The target is a DUF3558 domain-containing protein from Sphingomonadales: MSGCRVVQVTETIKLGMLSGLTLMLTACGGNDGATNTTAASGGAKTAAANTGWNPLDACITLGKDAAGEASGSPVTGAELSSVVEGTDATAAFSMCTFKLANGGQLMLLTREAPSPDATAESIEKSRTADGTLPPATDVPGLGRAAMWSDQTKGLQVFLDDTRYVSINYYGLPAGATGKNQAVAVAKKLL

The starting design was a 66-residue, three-helix minibinder: QTVEEVIAEKHRRLEEAVDAGDEPAARREVIQFNLFIDRVAPRGDPRAKRARRLLRRVARKVFFRQ

Predicted complex (target, then binder):
Amino acid sequence: MSGCRVVQVTETIKLGMLSGLTLMLTACGGNDGATNTTAASGGAKTAAANTGWNPLDACITLGKDAAGEASGSPVTGAELSSVVEGTDATAAFSMCTFKLANGGQLMLLTREAPSPDATAESIEKSRTADGTLPPATDVPGLGRAAMWSDQTKGLQVFLDDTRYVSINYYGLPAGATGKNQAVAVAKKLL
Amino acid sequence: QTVEEVIAEKHRRLEEAVDAGDEPAARREVIQFNLFIDRVAPRGDPRAKRARRLLRRVARKVFFRQ
Repeated sequence: MSGCRVVQVTETIKLGMLSGLTLMLTACGGNDGATNTTAASGGAKTAAANTGWNPLDACITLGKDAAGEASGSPVTGAELSSVVEGTDATAAFSMCTFKLANGGQLMLLTREAPSPDATAESIEKSRTADGTLPPATDVPGLGRAAMWSDQTKGLQVFLDDTRYVSINYYGLPAGATGKNQAVAVAKKLL
Repeated sequence: QTVEEVIAEKHRRLEEAVDAGDEPAARREVIQFNLFIDRVAPRGDPRAKRARRLLRRVARKVFFRQ
């Protein structure tokens, strides 16, 4: 039973970095059978994140359904903007603005560097953007590093060494900050 | 789009929001423009330097109240 699934996509086991979180996620329709290896780690996380990720299309990367689910309000429109192709030296980038039925908006920014650039210095500089934005504070346990600002209603997450997202809410109903919703968005992109 | 084209577009959007007195829009545009400059513009780009000066001036009015 188990062997045939692996044979179909023999590289599915990927790189088993075998200790850590795994998540397989998938419910696996296409793989036939359920072969999970709980001993793997690390690599599964990266592989899962790469499957739906497209830094040139933040709208599709998250999707209207996931955006509405995380936001707690259906999406009524999505607009892609600021699409910049990367090069060997520069990052790929896009923004998607999701309009919410509650009158608010969710902005998702996706960025992918051409080589690892999530250094401690880069992460630390992201808190204020060199004094241009109000400071953000750490959100532990989310991606490689994450930080939240109540003033901008925005979450920045370094998903790994090359992938970065910013998640900002605007125009939410009174009393709502959007922090829990932004974290829910980020978790769908890990 | 090129980096230069995005900078010009975001600069225009920010100025339009400021000229209209639309503080919520100006806040959104400052956030989006700064994130673009910080994450994509090449280091030392003179267009990014000019944009950063504008962003700091507007951000003081809409985030820091000075």

The site was a sheet surface carrying target residues F93, M95, M107, L109, R111 and Y170, bordered by a helix around K125 and loops around S82 and T132. Binder helix 2 lay across the sheet, helix 1 met the S82 loop, and helix 3 met the T132 loop. Below, every residue numbered above 66 is the target's, and the rest are the binder's. All structures and changes in binding came from computation rather than experiment.

## Mutant 1: K10P and R56A

K10P with R56A left the binder's predicted hold far looser than the starting design's. K10 had hydrogen-bonded to target S82, and R56 had formed a salt bridge with D130. The mutant could not be placed reliably, so its contacts were unknown. Proline may have disrupted helix 1, but neither substitution was tried alone. Both were dropped.

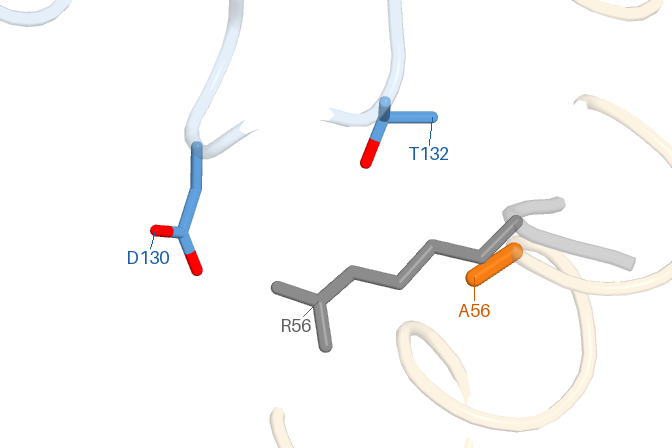
R56A near target D130 and T132, with the mutant laid onto the earlier pose (old side chain gray, new orange, target blue). These views use one predicted model apiece and draw its polar contacts as dashes; a bond that most other predictions lack is treated as absent in the text.

## Mutant 2: I31T

Once the binder acquired I31T, the modelled complex was more stable, and this became the running best. I31, on helix 2, had rested against target T152, whereas threonine only grazed its surroundings. Next door, binder Q32 gained hydrogen bonds to N168 and Y170, so the smaller side chain may have let its neighbours settle against the sheet.

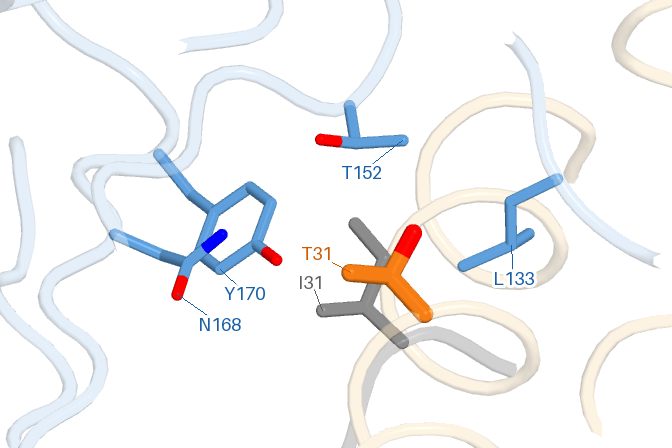
I31T with target L133, T152, N168 and Y170.

## Mutant 3: R39K and F63Y

Bearing R39K and F63Y, the binder was predicted to bind less strongly than the running best, and neither was kept. Lysine preserved most of R39's contacts from helix 2 but lost target F158. On helix 3, Y63 made no lasting contact where F63 had met P134 and T152, and binder F64 also came off the target. Either loss could have mattered.

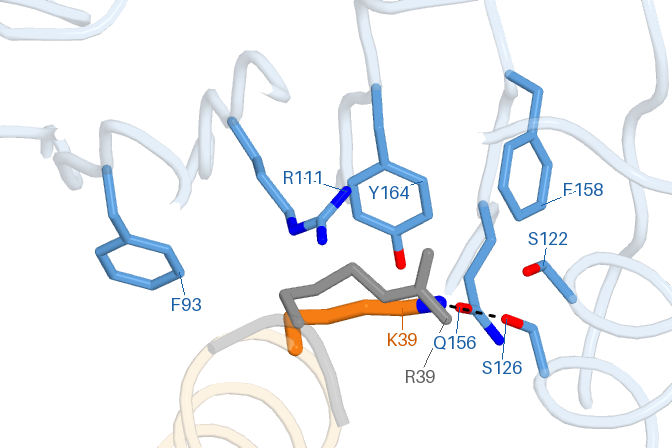
R39K among target F93, R111, S126, F158 and Y164.

## Mutant 4: N34G

Introducing N34G gave tighter predicted binding, and it joined I31T in the running best. N34 had pressed against target A129, T132 and L133, a loop that glycine hardly reached. Binder D38 gained a salt bridge with K125, while L35 traded L109 and S166 for L133. Glycine usually costs helix stability, but making room beside this loop apparently outweighed that.

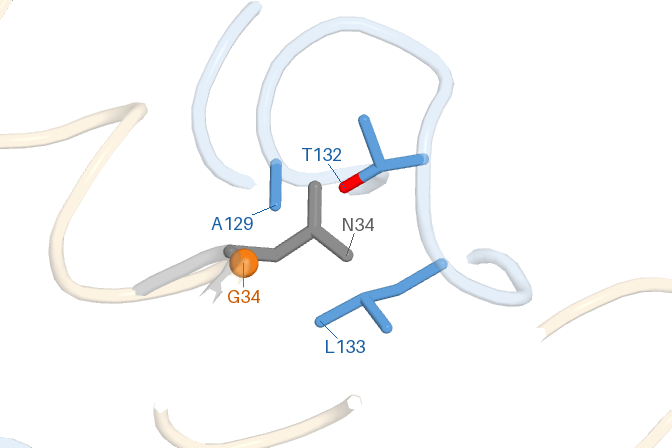
N34G beside target A129, T132 and L133.

## Mutant 5: Q32H and L55Q

According to the prediction, the Q32H and L55Q mutant bound worse than the running best, so it was dropped. Histidine kept glutamine's hydrogen bond to target Y170 and added contact with M95, but lost the bond to N168. On helix 3, Q55 gave up leucine's contact with T132. The two effects could not be separated.

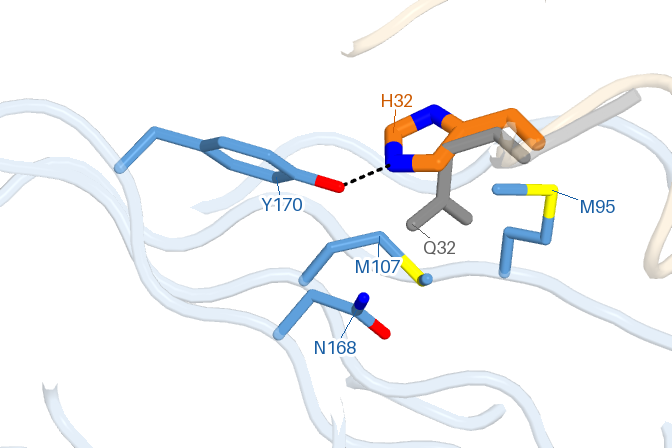
Q32H with target M95, M107, N168 and Y170.

## Mutant 6: Q32L and F36I

Q32L with F36I loosened the predicted hold, and the running best stood. Leucine still touched target M107 but could not hydrogen-bond to N168 or Y170. I36 kept F93 while exchanging V84 for M95 and L109, and binder D38 lost its salt bridge. The new nonpolar contacts perhaps failed to repay the lost polar ones.

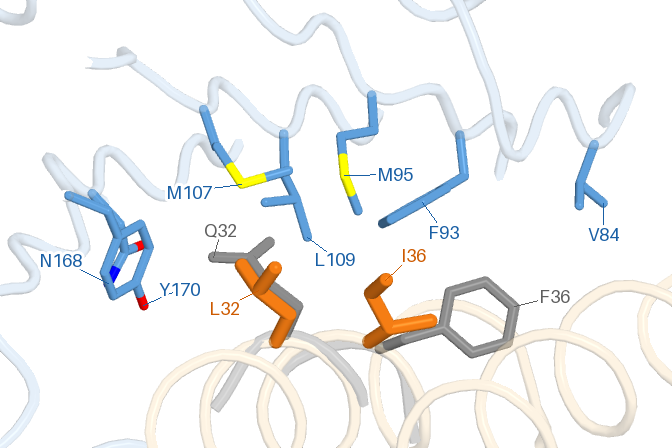
Q32L and F36I with target V84, F93, M95, M107, L109, N168 and Y170.

## Mutant 7: R28K

With R28K, the modelled complex was about as stable as before, and the substitution was not kept. Like arginine, lysine lay against target M107 and Y170 from helix 2. It added a hydrogen bond to Q105, while binder Q32 lost one to N168. Either long side chain seemed able to supply the packing.

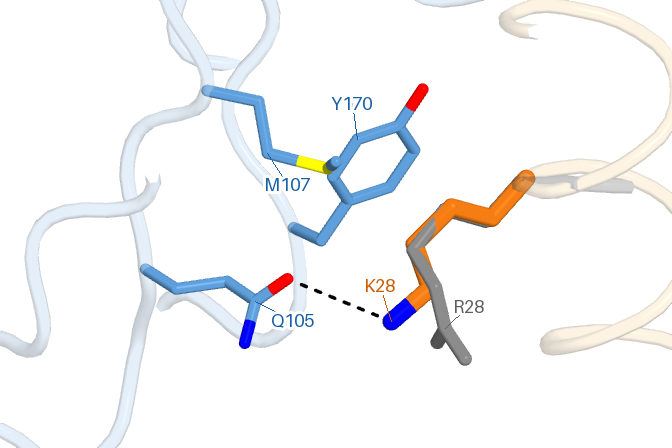
R28K with target Q105, M107 and Y170.

## Mutant 8: F63Y

Carrying F63Y, the binder had essentially unchanged predicted affinity, so F63 stayed. Tyrosine retained target P134 and T152 and swapped Q151 for L133. This pointed toward R39K as the trouble in mutant 3, though only tentatively, since that design lacked N34G.

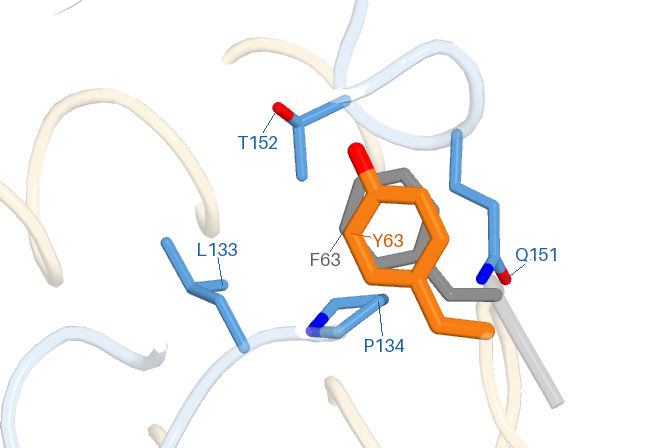
F63Y with target L133, P134, Q151 and T152.

## Mutant 9: Q32M and V40M

Introducing Q32M and V40M tightened predicted binding, and both entered the running best. M32 gave up glutamine's hydrogen bonds and packed against target M107, L109 and N168. V40 had touched only F93, whereas M40 also reached V84, A91 and R111. Long, flexible, nonpolar side chains plausibly fitted this largely hydrophobic surface better, although neither substitution could be credited alone.

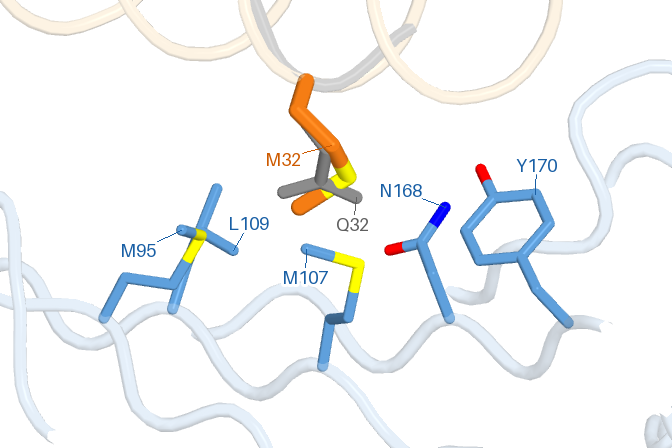
Q32M with target M95, M107, L109, N168 and Y170.

## Mutant 10: K10H

By the prediction, the K10H mutant bound much like the running best, and it was not adopted. Histidine reproduced lysine's hydrogen bond from helix 1 to target S82, suggesting that this contact did not require a full positive charge.

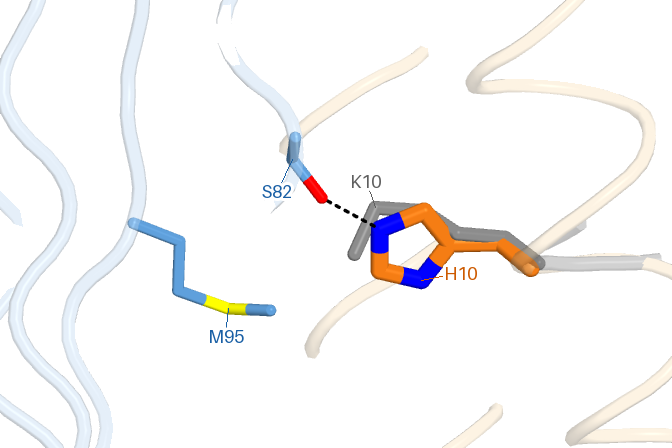
K10H with target S82 and M95.

## Mutant 11: T31D

T31D left the computed hold far looser and was discarded. Threonine had by now settled against target T152, whereas aspartate hydrogen-bonded to Y170. Binder L35 also lost L133. The likely cost was stripping water from a carboxylate at the interface without giving it a positive partner.

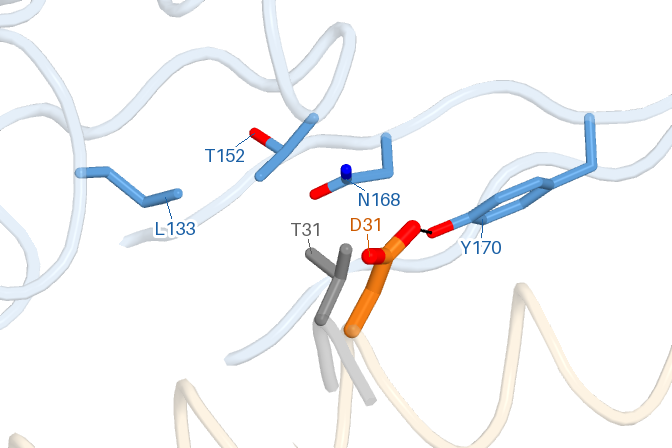
T31D with target L133, T152, N168 and Y170.

## Mutant 12: R39F and F63W

Given R39F and F63W, the complex was predicted to be less stable, and the running best stood. F39 still lay against target R111, F158 and Y164 but lost arginine's hydrogen bonds to S122 and R111. W63 kept phenylalanine's partners and added L133. That made position 39 the likelier cause, even though arginine had sat near the like charges of R111 and K125, but neither substitution was isolated.

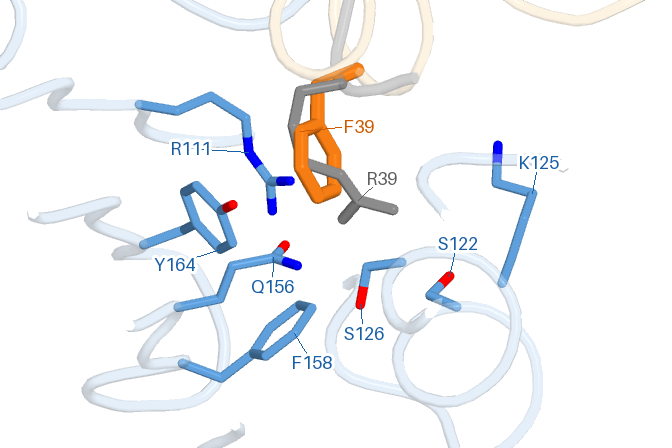
R39F among target R111, S122, K125, S126, F158 and Y164.

## Mutant 13: R43V

Bearing R43V, the binder bound with about the same predicted strength, and R43 was retained. In the loop after helix 2, valine kept contact with target K125 but lost the salt bridge to D130. That bridge apparently contributed little, as is common for charge pairs open to water.

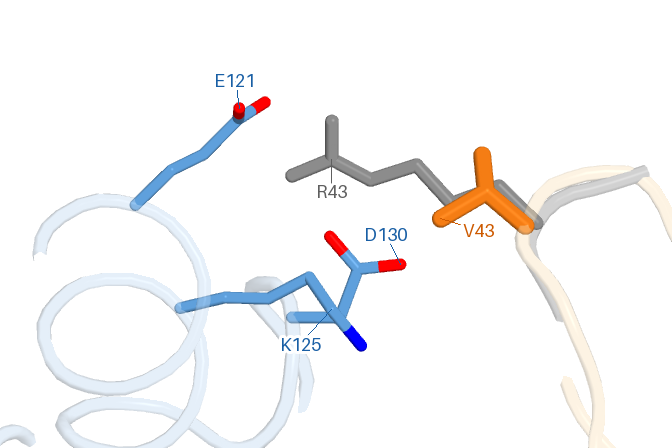
R43V with target E121, K125 and D130.

## Mutant 14: A59T and F64Y

Introducing A59T and F64Y held predicted binding roughly steady, so neither was carried forward. A59 had only brushed target T132, while threonine hydrogen-bonded to its backbone and reached L133 and P134. Y64 kept P134 but lost L133. These helix 3 changes may have cancelled, or each may have mattered little.

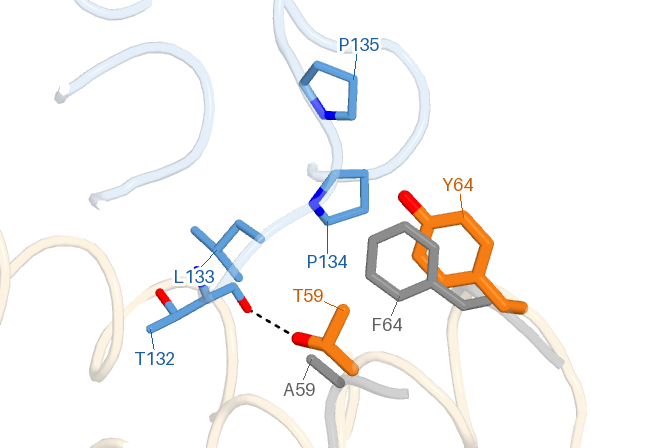
A59T and F64Y along target T132, L133, P134 and P135.

## Mutant 15: V30M

The V30M mutant was computed to bind worse than the running best and was dropped. Valine, on helix 2, had scarcely reached target L133, and methionine only skimmed T132 and L133. Binder R43 lost packing with D130 while R56 gained a hydrogen bond there. The contacts did not clearly explain the result.

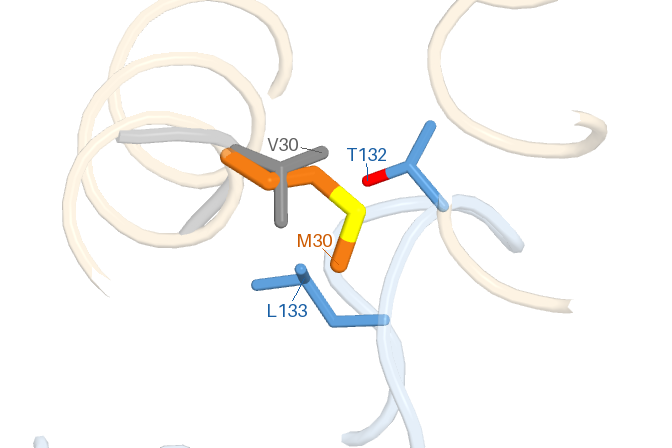
V30M near target T132 and L133.

## Mutant 16: F63R

F63R weakened the binder's predicted hold and was not kept. Phenylalanine had rested on target P134, Q151 and T152, but arginine found no consistent partner. Together with the tolerance for tyrosine in mutant 8, this suggested that the patch preferred an aromatic ring to a flexible, charged chain.

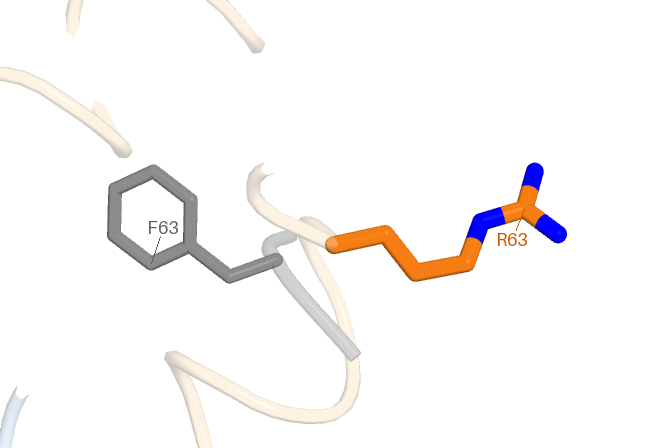
F63R, with the old binder laid onto the new pose and no target residue near enough to draw.

## Mutant 17: L55I

With L55I, the modelled complex stayed about as stable, and the running best was unchanged. Isoleucine sat against target T132, which leucine had only grazed, but this extra contact from helix 3 brought no evident benefit.

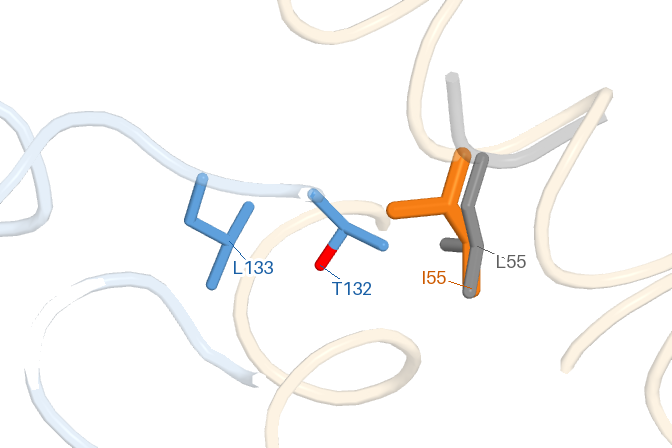
L55I near target T132 and L133.

## The final design

The best design carried I31T, Q32M, N34G and V40M, all on helix 2, and was predicted to bind far better than the start: QTVEEVIAEKHRRLEEAVDAGDEPAARREVTMFGLFIDRMAPRGDPRAKRARRLLRRVARKVFFRQ

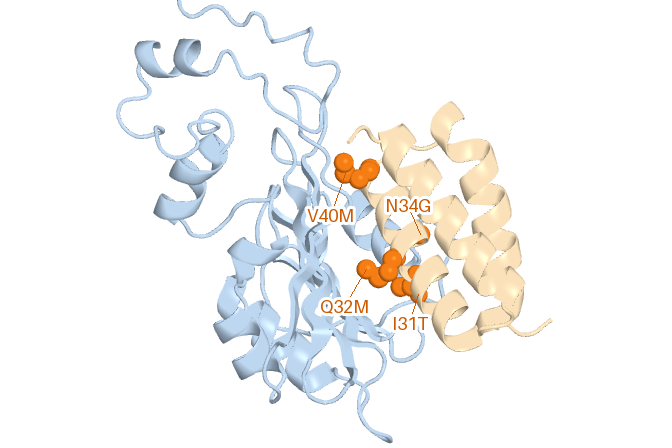
The whole final complex, with the target pale blue, the binder pale orange and side chains that differ from the start as orange spheres.

## What this target wants

The predictions favored an interface carried by binder helix 2, with nonpolar side chains covering target V84, F93, M107 and L109. Methionines at 32 and 40 worked as a pair alongside L35 and F36. Hydrophobicity alone was not enough, since Q32L with F36I fared worse. Small, uncharged residues were preferred nearby: threonine at 31 and glycine at 34. Position 39 did best as arginine, combining packing with hydrogen bonds, although its replacements were tried only in pairs. On helix 3, position 63 suited phenylalanine or tyrosine.

The substitutions K10H, R28K, R43V and L55I made little predicted difference. The predictions argued against methionine at binder position 30 and arginine at 63, and most strongly against aspartate at 31 and against proline at 10 combined with the loss of R56.